# Varying a nanobody against a BON domain protein

The target was a BON domain-containing protein from *Streptomyces atratus*, and the sequence used may cover just one domain. The binder was a 123-residue nanobody (VHH).

Target sequence: MHRSALLNAPIRDDAGIREEIESRILAEHFPSARNTIEVTVRNGVVNVSGRIAEADVPRLLAAVEAIDDVTEVVDHLNTVTG

Starting nanobody: QVQLVETGGGLVQAGGSLRLSCAASGSTSSIDLMGWFRQAPGKEREFVATIWEKRGYIYYADSVKGRFTISRDNGKNMVYLQMHSLKPEDTAIYYCAALDVRYYRRLRMEWYWGQGTQVTVSS

The two are predicted to dock like this:
Amino acid sequence: MHRSALLNAPIRDDAGIREEIESRILAEHFPSARNTIEVTVRNGVVNVSGRIAEADVPRLLAAVEAIDDVTEVVDHLNTVTG
Amino acid sequence: QVQLVETGGGLVQAGGSLRLSCAASGSTSSIDLMGWFRQAPGKEREFVATIWEKRGYIYYADSVKGRFTISRDNGKNMVYLQMHSLKPEDTAIYYCAALDVRYYRRLRMEWYWGQGTQVTVSS
Repeated sequence: MHRSALLNAPIRDDAGIREEIESRILAEHFPSARNTIEVTVRNGVVNVSGRIAEADVPRLLAAVEAIDDVTEVVDHLNTVTG
Repeated sequence: QVQLVETGGGLVQAGGSLRLSCAASGSTSSIDLMGWFRQAPGKEREFVATIWEKRGYIYYADSVKGRFTISRDNGKNMVYLQMHSLKPEDTAIYYCAALDVRYYRRLRMEWYWGQGTQVTVSS
């Protein structure tokens, strides 16, 4: 049986992924960094940039990776000593 | 409950090498992120390196990039930190750490910690 080239699985679009990161990850778990972090998302690839305490980097990146529709995370963070 | 046990600490001369090991036991099936932090006297605990099980992603603190290597057994509960070119500034208690990040919406994202192993680098 042939299906169209794109069978839409329920996936979150790029804007939805960005909003999840900003509202459920940054605001809830990294409030001191949420105004210094920039997030862009394209085709499930998340670019994270801006300033954050070095100690917070692994939790942030792992939480972003845990989002179901994220395929890759690109780390361009500038760390500051906590 | 997760238990983390570090081994491999010790005294080493500047420029030397050490390999730390961490064994995780208990309810480890939900542990996604493992790694190492360290705490020098009078300082706050700082991130050293982590490895994310799902995709094998590795993250290093800038202060150790190129000198330290984190690794793990294939899906096992063993994480290693190979340290080269050690400096007196690396002197600290090194802690193994583990985190379950899959439930960030329902968990507080708090680290599990080992008891620590002392690394002392003399000049």

The site spanned the target's helical stretches E20–H29 and E54–A66, the loop from I67 to T71, and the strand that follows. It mixed many acidic side chains with small or aliphatic ones, plus the basic R24 and R59.

Residues are numbered sequentially along each chain, not by an antibody scheme. All structures and outcomes here were computed, and none was confirmed by experiment. Each round altered the baseline, the best nanobody up to that point.

## Round 1: R55→S and L99→Y

With R55→S in CDR2 and L99→Y in CDR3, the nanobody was predicted to bind worse. Its R55 had only grazed target E65, V70 and T71, while L99 had rested against target R59. The variant could not be placed reliably, so its contacts offered no explanation. Neither change was kept.

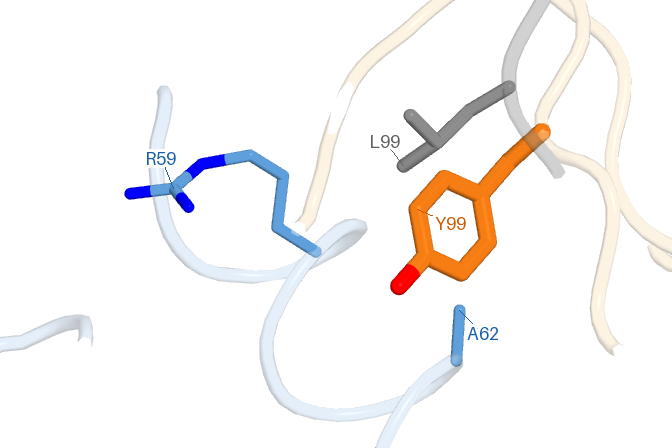
L99→Y near target R59 and A62, with the old side chain in gray, the new one in orange and target residues in blue. The close-ups each come from a single predicted structure, whose polar contacts are dashed; the discussion ignores those that don't recur across predictions.

## Round 2: L99→E, R105→N and W111→Y

Weaker binding was predicted for L99→E, R105→N and W111→Y, all in CDR3. The binder's L99 and W111 had flanked target R59, and R105 had formed a salt bridge with target E20, which neutral asparagine cannot do. No dependable placement emerged to show which loss mattered, and the baseline stood.

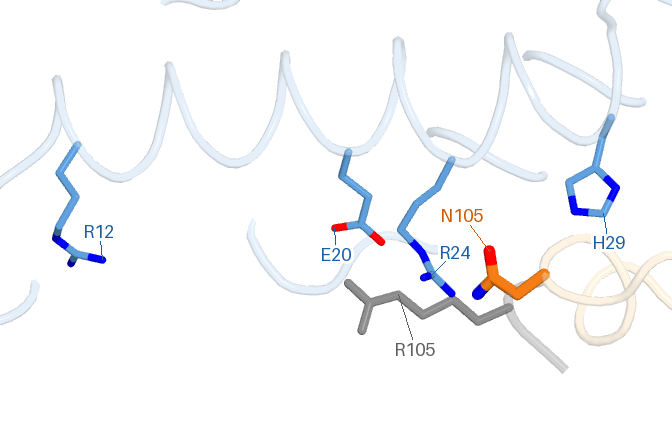
R105→N with target R12, E20, R24 and H29.

## Round 3: W52→T and E53→K

The CDR2 pair W52→T and E53→K was predicted to bind far more tightly and became the baseline. Tryptophan had lain against target A62 and E65. Threonine kept the A62 contact and added a hydrogen bond to E65, which K53 approached only lightly.

The nanobody settled differently, giving up the bond from its Y104 to target E20 while its K54 and R55 gained backbone hydrogen bonds to E65. A smaller residue at 52 may have let the loop close in, and reversing the charge at 53 may have suited the acidic surface.

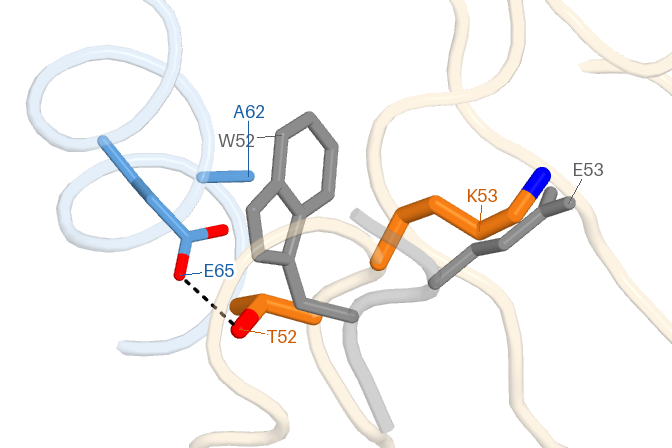
W52→T and E53→K beside target A62 and E65.

## Round 4: T52→Y and Y59→M

Combining T52→Y and Y59→M in CDR2 gave a design predicted to bind more weakly. Tyrosine at 52 still touched target A62 and E65 but lacked threonine's hydrogen bond, and methionine at 59 retained target V57 and P58 while losing target E54. The binder moved, and its K54 and R55 lost their backbone bonds to E65. A new salt bridge from R55 to E65 apparently did not compensate, and the pair was dropped.

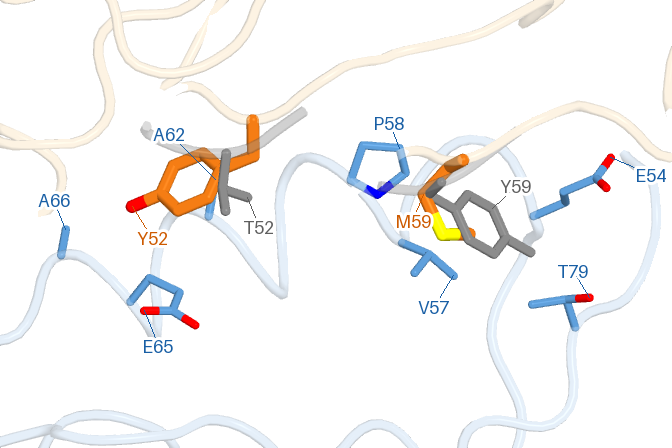
T52→Y and Y59→M with target E54, V57, P58, A62 and E65.

## Round 5: T52→K and R55→N

T52→K with R55→N was predicted to bind worse. Lysine made a salt bridge to target E65 but left A62. Asparagine bonded to E65 without arginine's reach to target T71 and E72. As the nanobody repositioned, its K54 also lost E65, suggesting that loop fit mattered more than an extra charge pair. The baseline was retained.

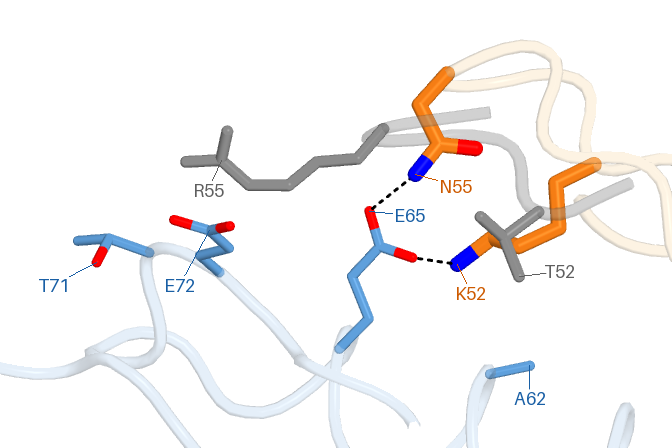
T52→K and R55→N among target A62, E65, T71 and E72.

## Round 6: T52→L, R55→H and Y57→S

The prediction for T52→L, R55→H and Y57→S was weaker binding. Leucine met target L61, A62 and E65 but had no hydroxyl for bonding, while histidine preserved arginine's bonds to E65 and T71. Serine lost the tyrosine's packing and hydrogen bond at target V73, and the binder's K54 lost its backbone bond to E65. None of these changes went forward.

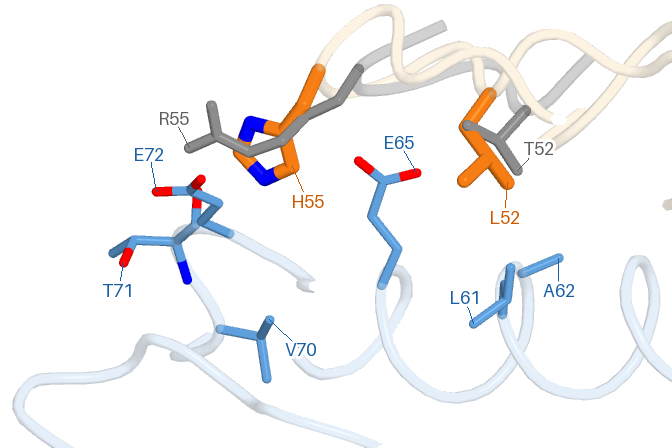
T52→L and R55→H with target L61, A62, E65 and V70–E72.

## Round 7: K54→E and G56→L

After K54→E and G56→L in CDR2, the nanobody was predicted to bind far worse. Its K54 had bonded to target E65 and G56 had skimmed it, but neither replacement held a lasting contact. The binder's R55 and Y57 also lost bonds to target E65 and V73. Glutamate was plausibly repelled by the acidic surface, and replacing the flexible glycine may have strained the turn. Both were discarded.

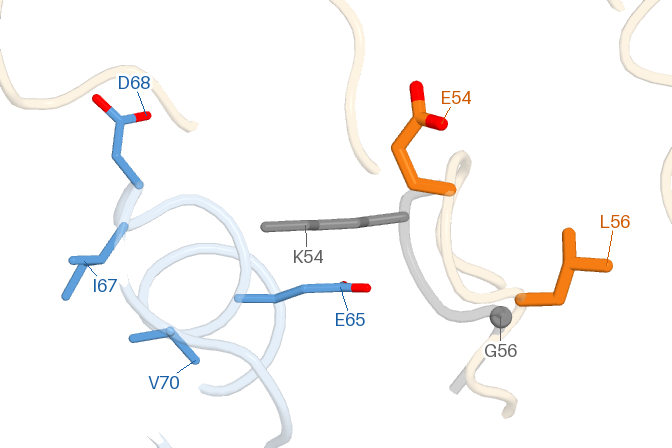
K54→E and G56→L near target E65, I67, D68 and V70.

## Round 8: L99→D, V101→P and L107→E

Much weaker binding was predicted for the CDR3 set L99→D, V101→P and L107→E, which was rejected. The original side chains had covered target R59, A63 and A66, and I25 and H29, respectively. Two new charges and a proline could have disrupted that largely nonpolar packing, though the modelled complex was too uncertain to tell.

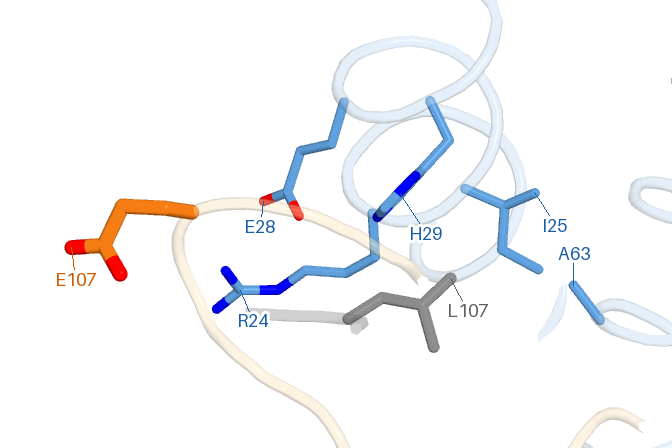
L107→E, with the variant overlaid on the earlier design's pose, beside target R24, I25, E28, H29 and A63.

## Round 9: R105→Q and R108→K

R105→Q and R108→K in CDR3 left predicted binding about the same. Glutamine lost the backbone hydrogen bond that R105 had made with target R24, and position 108 stayed at the fringe of target H29. Neither arginine seemed essential, but the baseline kept both.

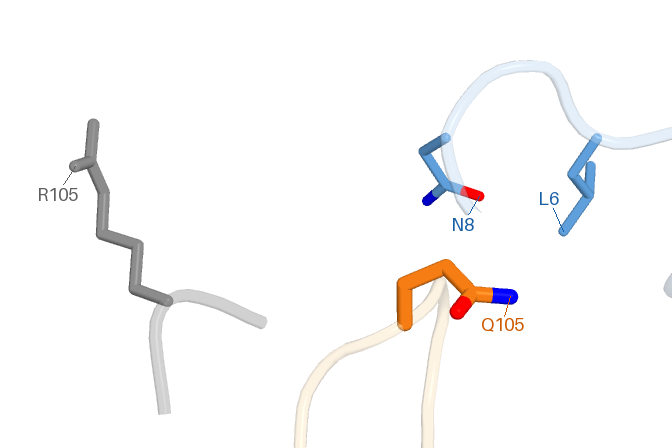
R105→Q, with the old binder overlaid on the new pose, shown with target L6 and N8.

## Round 10: V101→N and L107→P

The variant carrying V101→N and L107→P was predicted to bind far more weakly. Polar asparagine lost valine's snug contact with target A63 and A66. Proline, which has no backbone NH, gave up leucine's packing against target I25 and H29 and its backbone bond to H29. CDR3 probably lost its grip on both helices, and the pair was set aside.

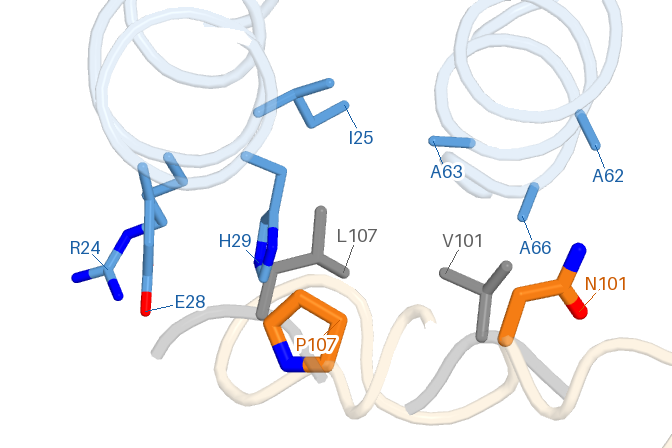
L107→P and V101→N with target I25, H29, A62, A63 and A66.

## Round 11: Y57→A and L99→V

Y57→A together with L99→V was predicted to bind worse, leaving the baseline in place. Alanine could not reach target V73 as tyrosine had, and valine only brushed target R59. The binder's K54 and R55 also lost their backbone bonds to target E65, hinting that the trimmed side chains had helped seat CDR2.

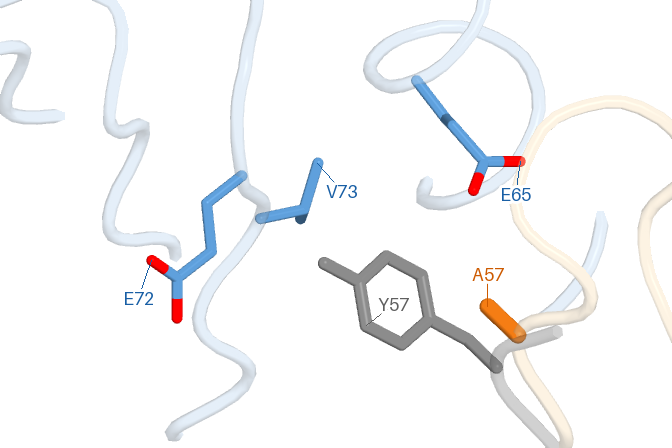
Y57→A beside target E65, E72 and V73.

## Round 12: R55→F and R106→P

With R55→F in CDR2 and R106→P in CDR3, the design was predicted to bind better, and both changes entered the baseline. Phenylalanine gave up arginine's bond to the target T71 backbone but kept the backbone bond to E65 and spread across V70 to V73. The binder's K53 gained its own backbone bond to E65.

Position 106 remained marginal to target R24. The broader aromatic packing was the likelier cause, although proline might have helped by stiffening CDR3.

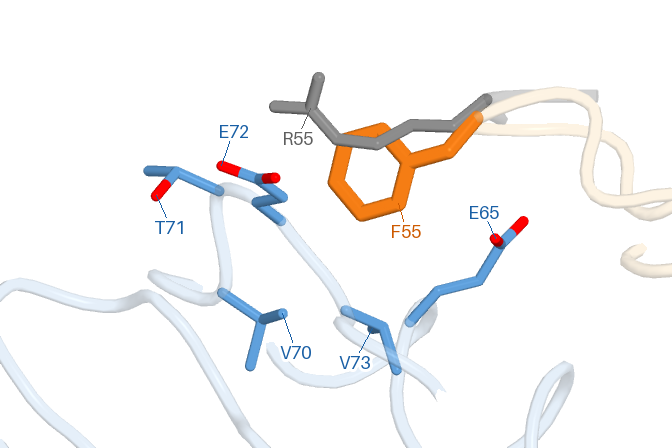
R55→F against target E65 and V70–V73.

## Round 13: K54→H and Y59→V

No real difference in binding was predicted for K54→H and Y59→V. Histidine kept its backbone bond to target E65 but lost lysine's bonds to the backbone of E65 and V70. Valine exchanged target L61 and D75 for P58 and stayed on V57. New contacts from the binder's D32 to target A62 and E65 may have offset the losses. The baseline did not change.

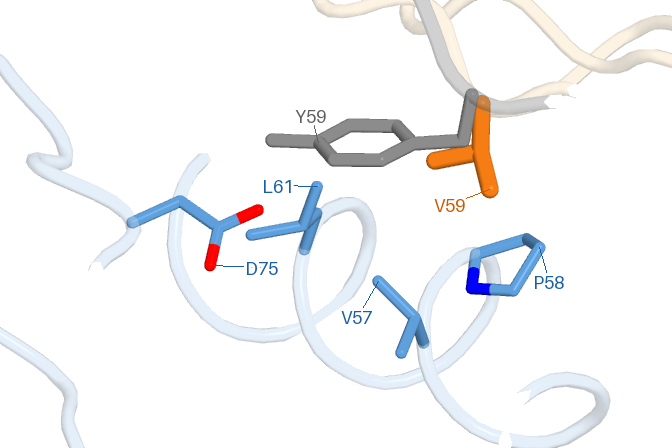
Y59→V with target V57, P58, L61 and D75.

## Round 14: D32→N, K54→R and Y104→E

Tighter binding was predicted for D32→N, K54→R and Y104→E, one change in each CDR, and all were adopted. Lysine had bonded to the backbone of target E65 and V70, and arginine extended this to I67 and D68. Its guanidinium group can donate to several carbonyls, a good match for a helix end.

The binder's N32 remained peripheral but removed a negative charge near target E65, and E104 preserved the backbone bond to target R24. Arginine offered the clearest explanation, though it was not tested alone.

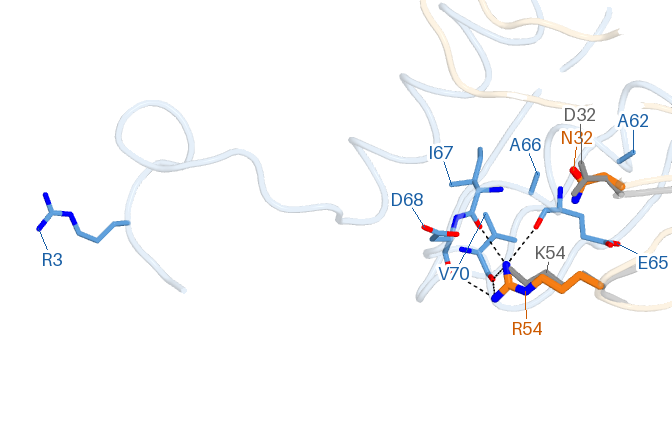
K54→R and D32→N with target A62, E65, A66, I67, D68 and V70.

## Round 15: Y103→N and L107→T

The CDR3 changes Y103→N and L107→T were predicted to weaken binding and were not kept. Tyrosine had nestled among target E20, I25, A66 and I67 and bonded to the A63 backbone, whereas asparagine made only glancing contacts. Threonine kept a backbone bond to target H29 but lost leucine's packing on I25 and H29. Both were probably too small and polar for this surface.

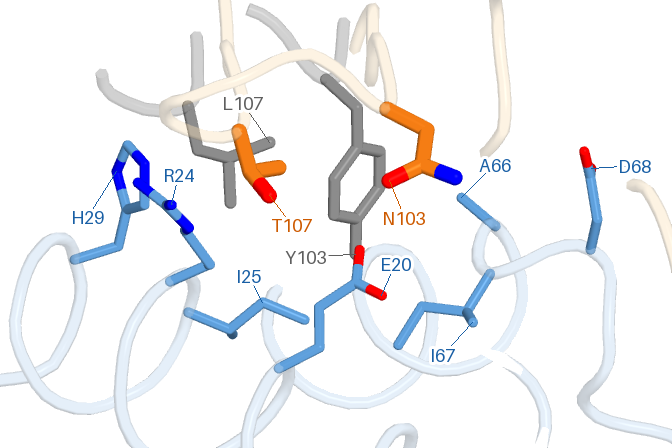
Y103→N and L107→T among target E20, R24, I25, H29, A66 and I67.

## Round 16: F55→Y, Y57→F and R108→E

F55→Y, Y57→F and R108→E produced a nanobody predicted to bind far worse, so the baseline held. Tyrosine at 55 gained a bond to the target V70 backbone but lost packing against V70 and E72. Phenylalanine at 57 still touched target V73 but lacked the hydroxyl to bond with its backbone, and the binder's K53 lost its bond to target E65.

E108 stayed at the edge of target H29 and added negative charge facing an acidic protein. These modest contact differences did not fully explain the size of the drop.

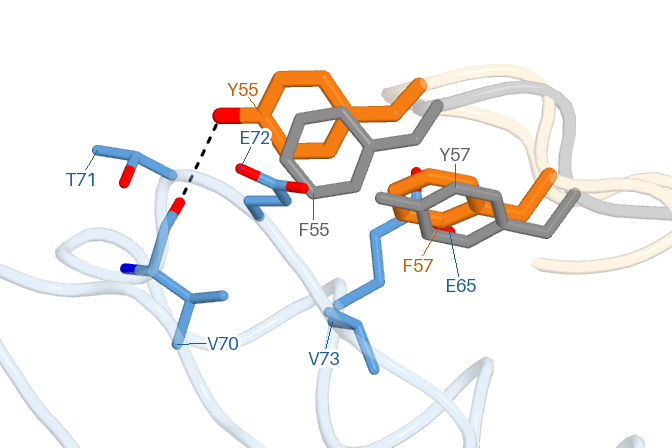
F55→Y and Y57→F with target E65 and V70–V73.

## The resulting nanobody

The best design was the round 14 baseline, carrying D32→N, W52→T, E53→K, K54→R, R55→F, Y104→E and R106→P. It was predicted to bind far better than the start, with moderate confidence in the modelled interface.

Final sequence: QVQLVETGGGLVQAGGSLRLSCAASGSTSSINLMGWFRQAPGKEREFVATITKRFGYIYYADSVKGRFTISRDNGKNMVYLQMHSLKPEDTAIYYCAALDVRYERPLRMEWYWGQGTQVTVSS

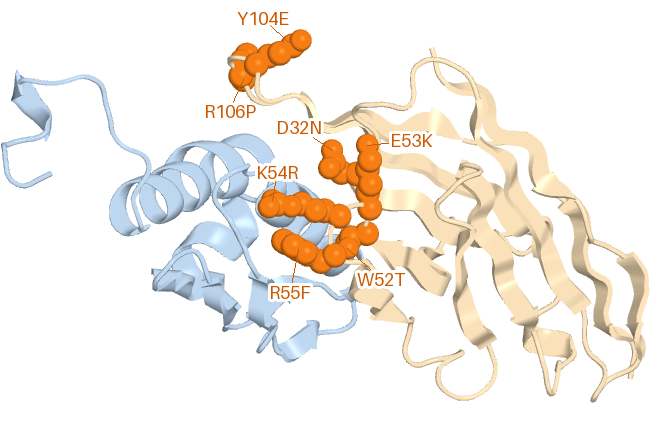
The whole final complex, with the target in pale blue, the nanobody in pale orange and the side chains that differ from the start as orange spheres.

## What the target wants

The predictions favored a CDR2 wrapped around target E65, with backbone bonds from binder positions 53 to 55. That went with a small hydrogen-bonding threonine at 52, a basic residue at 53, and arginine at 54 to meet the target's backbone. Phenylalanine at 55 and tyrosine at 57 suited the target's V70–V73 stretch.

In CDR3, they favored keeping Y103 and L107 as large, mostly nonpolar anchors around target I25, and L99 against target R59. Binder positions 59, 105 and 108 tolerated some substitution.

The features to avoid were larger residues at 52, an acid at 54 paired with loss of G56, loss of the tyrosine at 57, and small, acidic or proline replacements for the CDR3 anchors. Because changes always came in groups, each single-position preference remains an inference.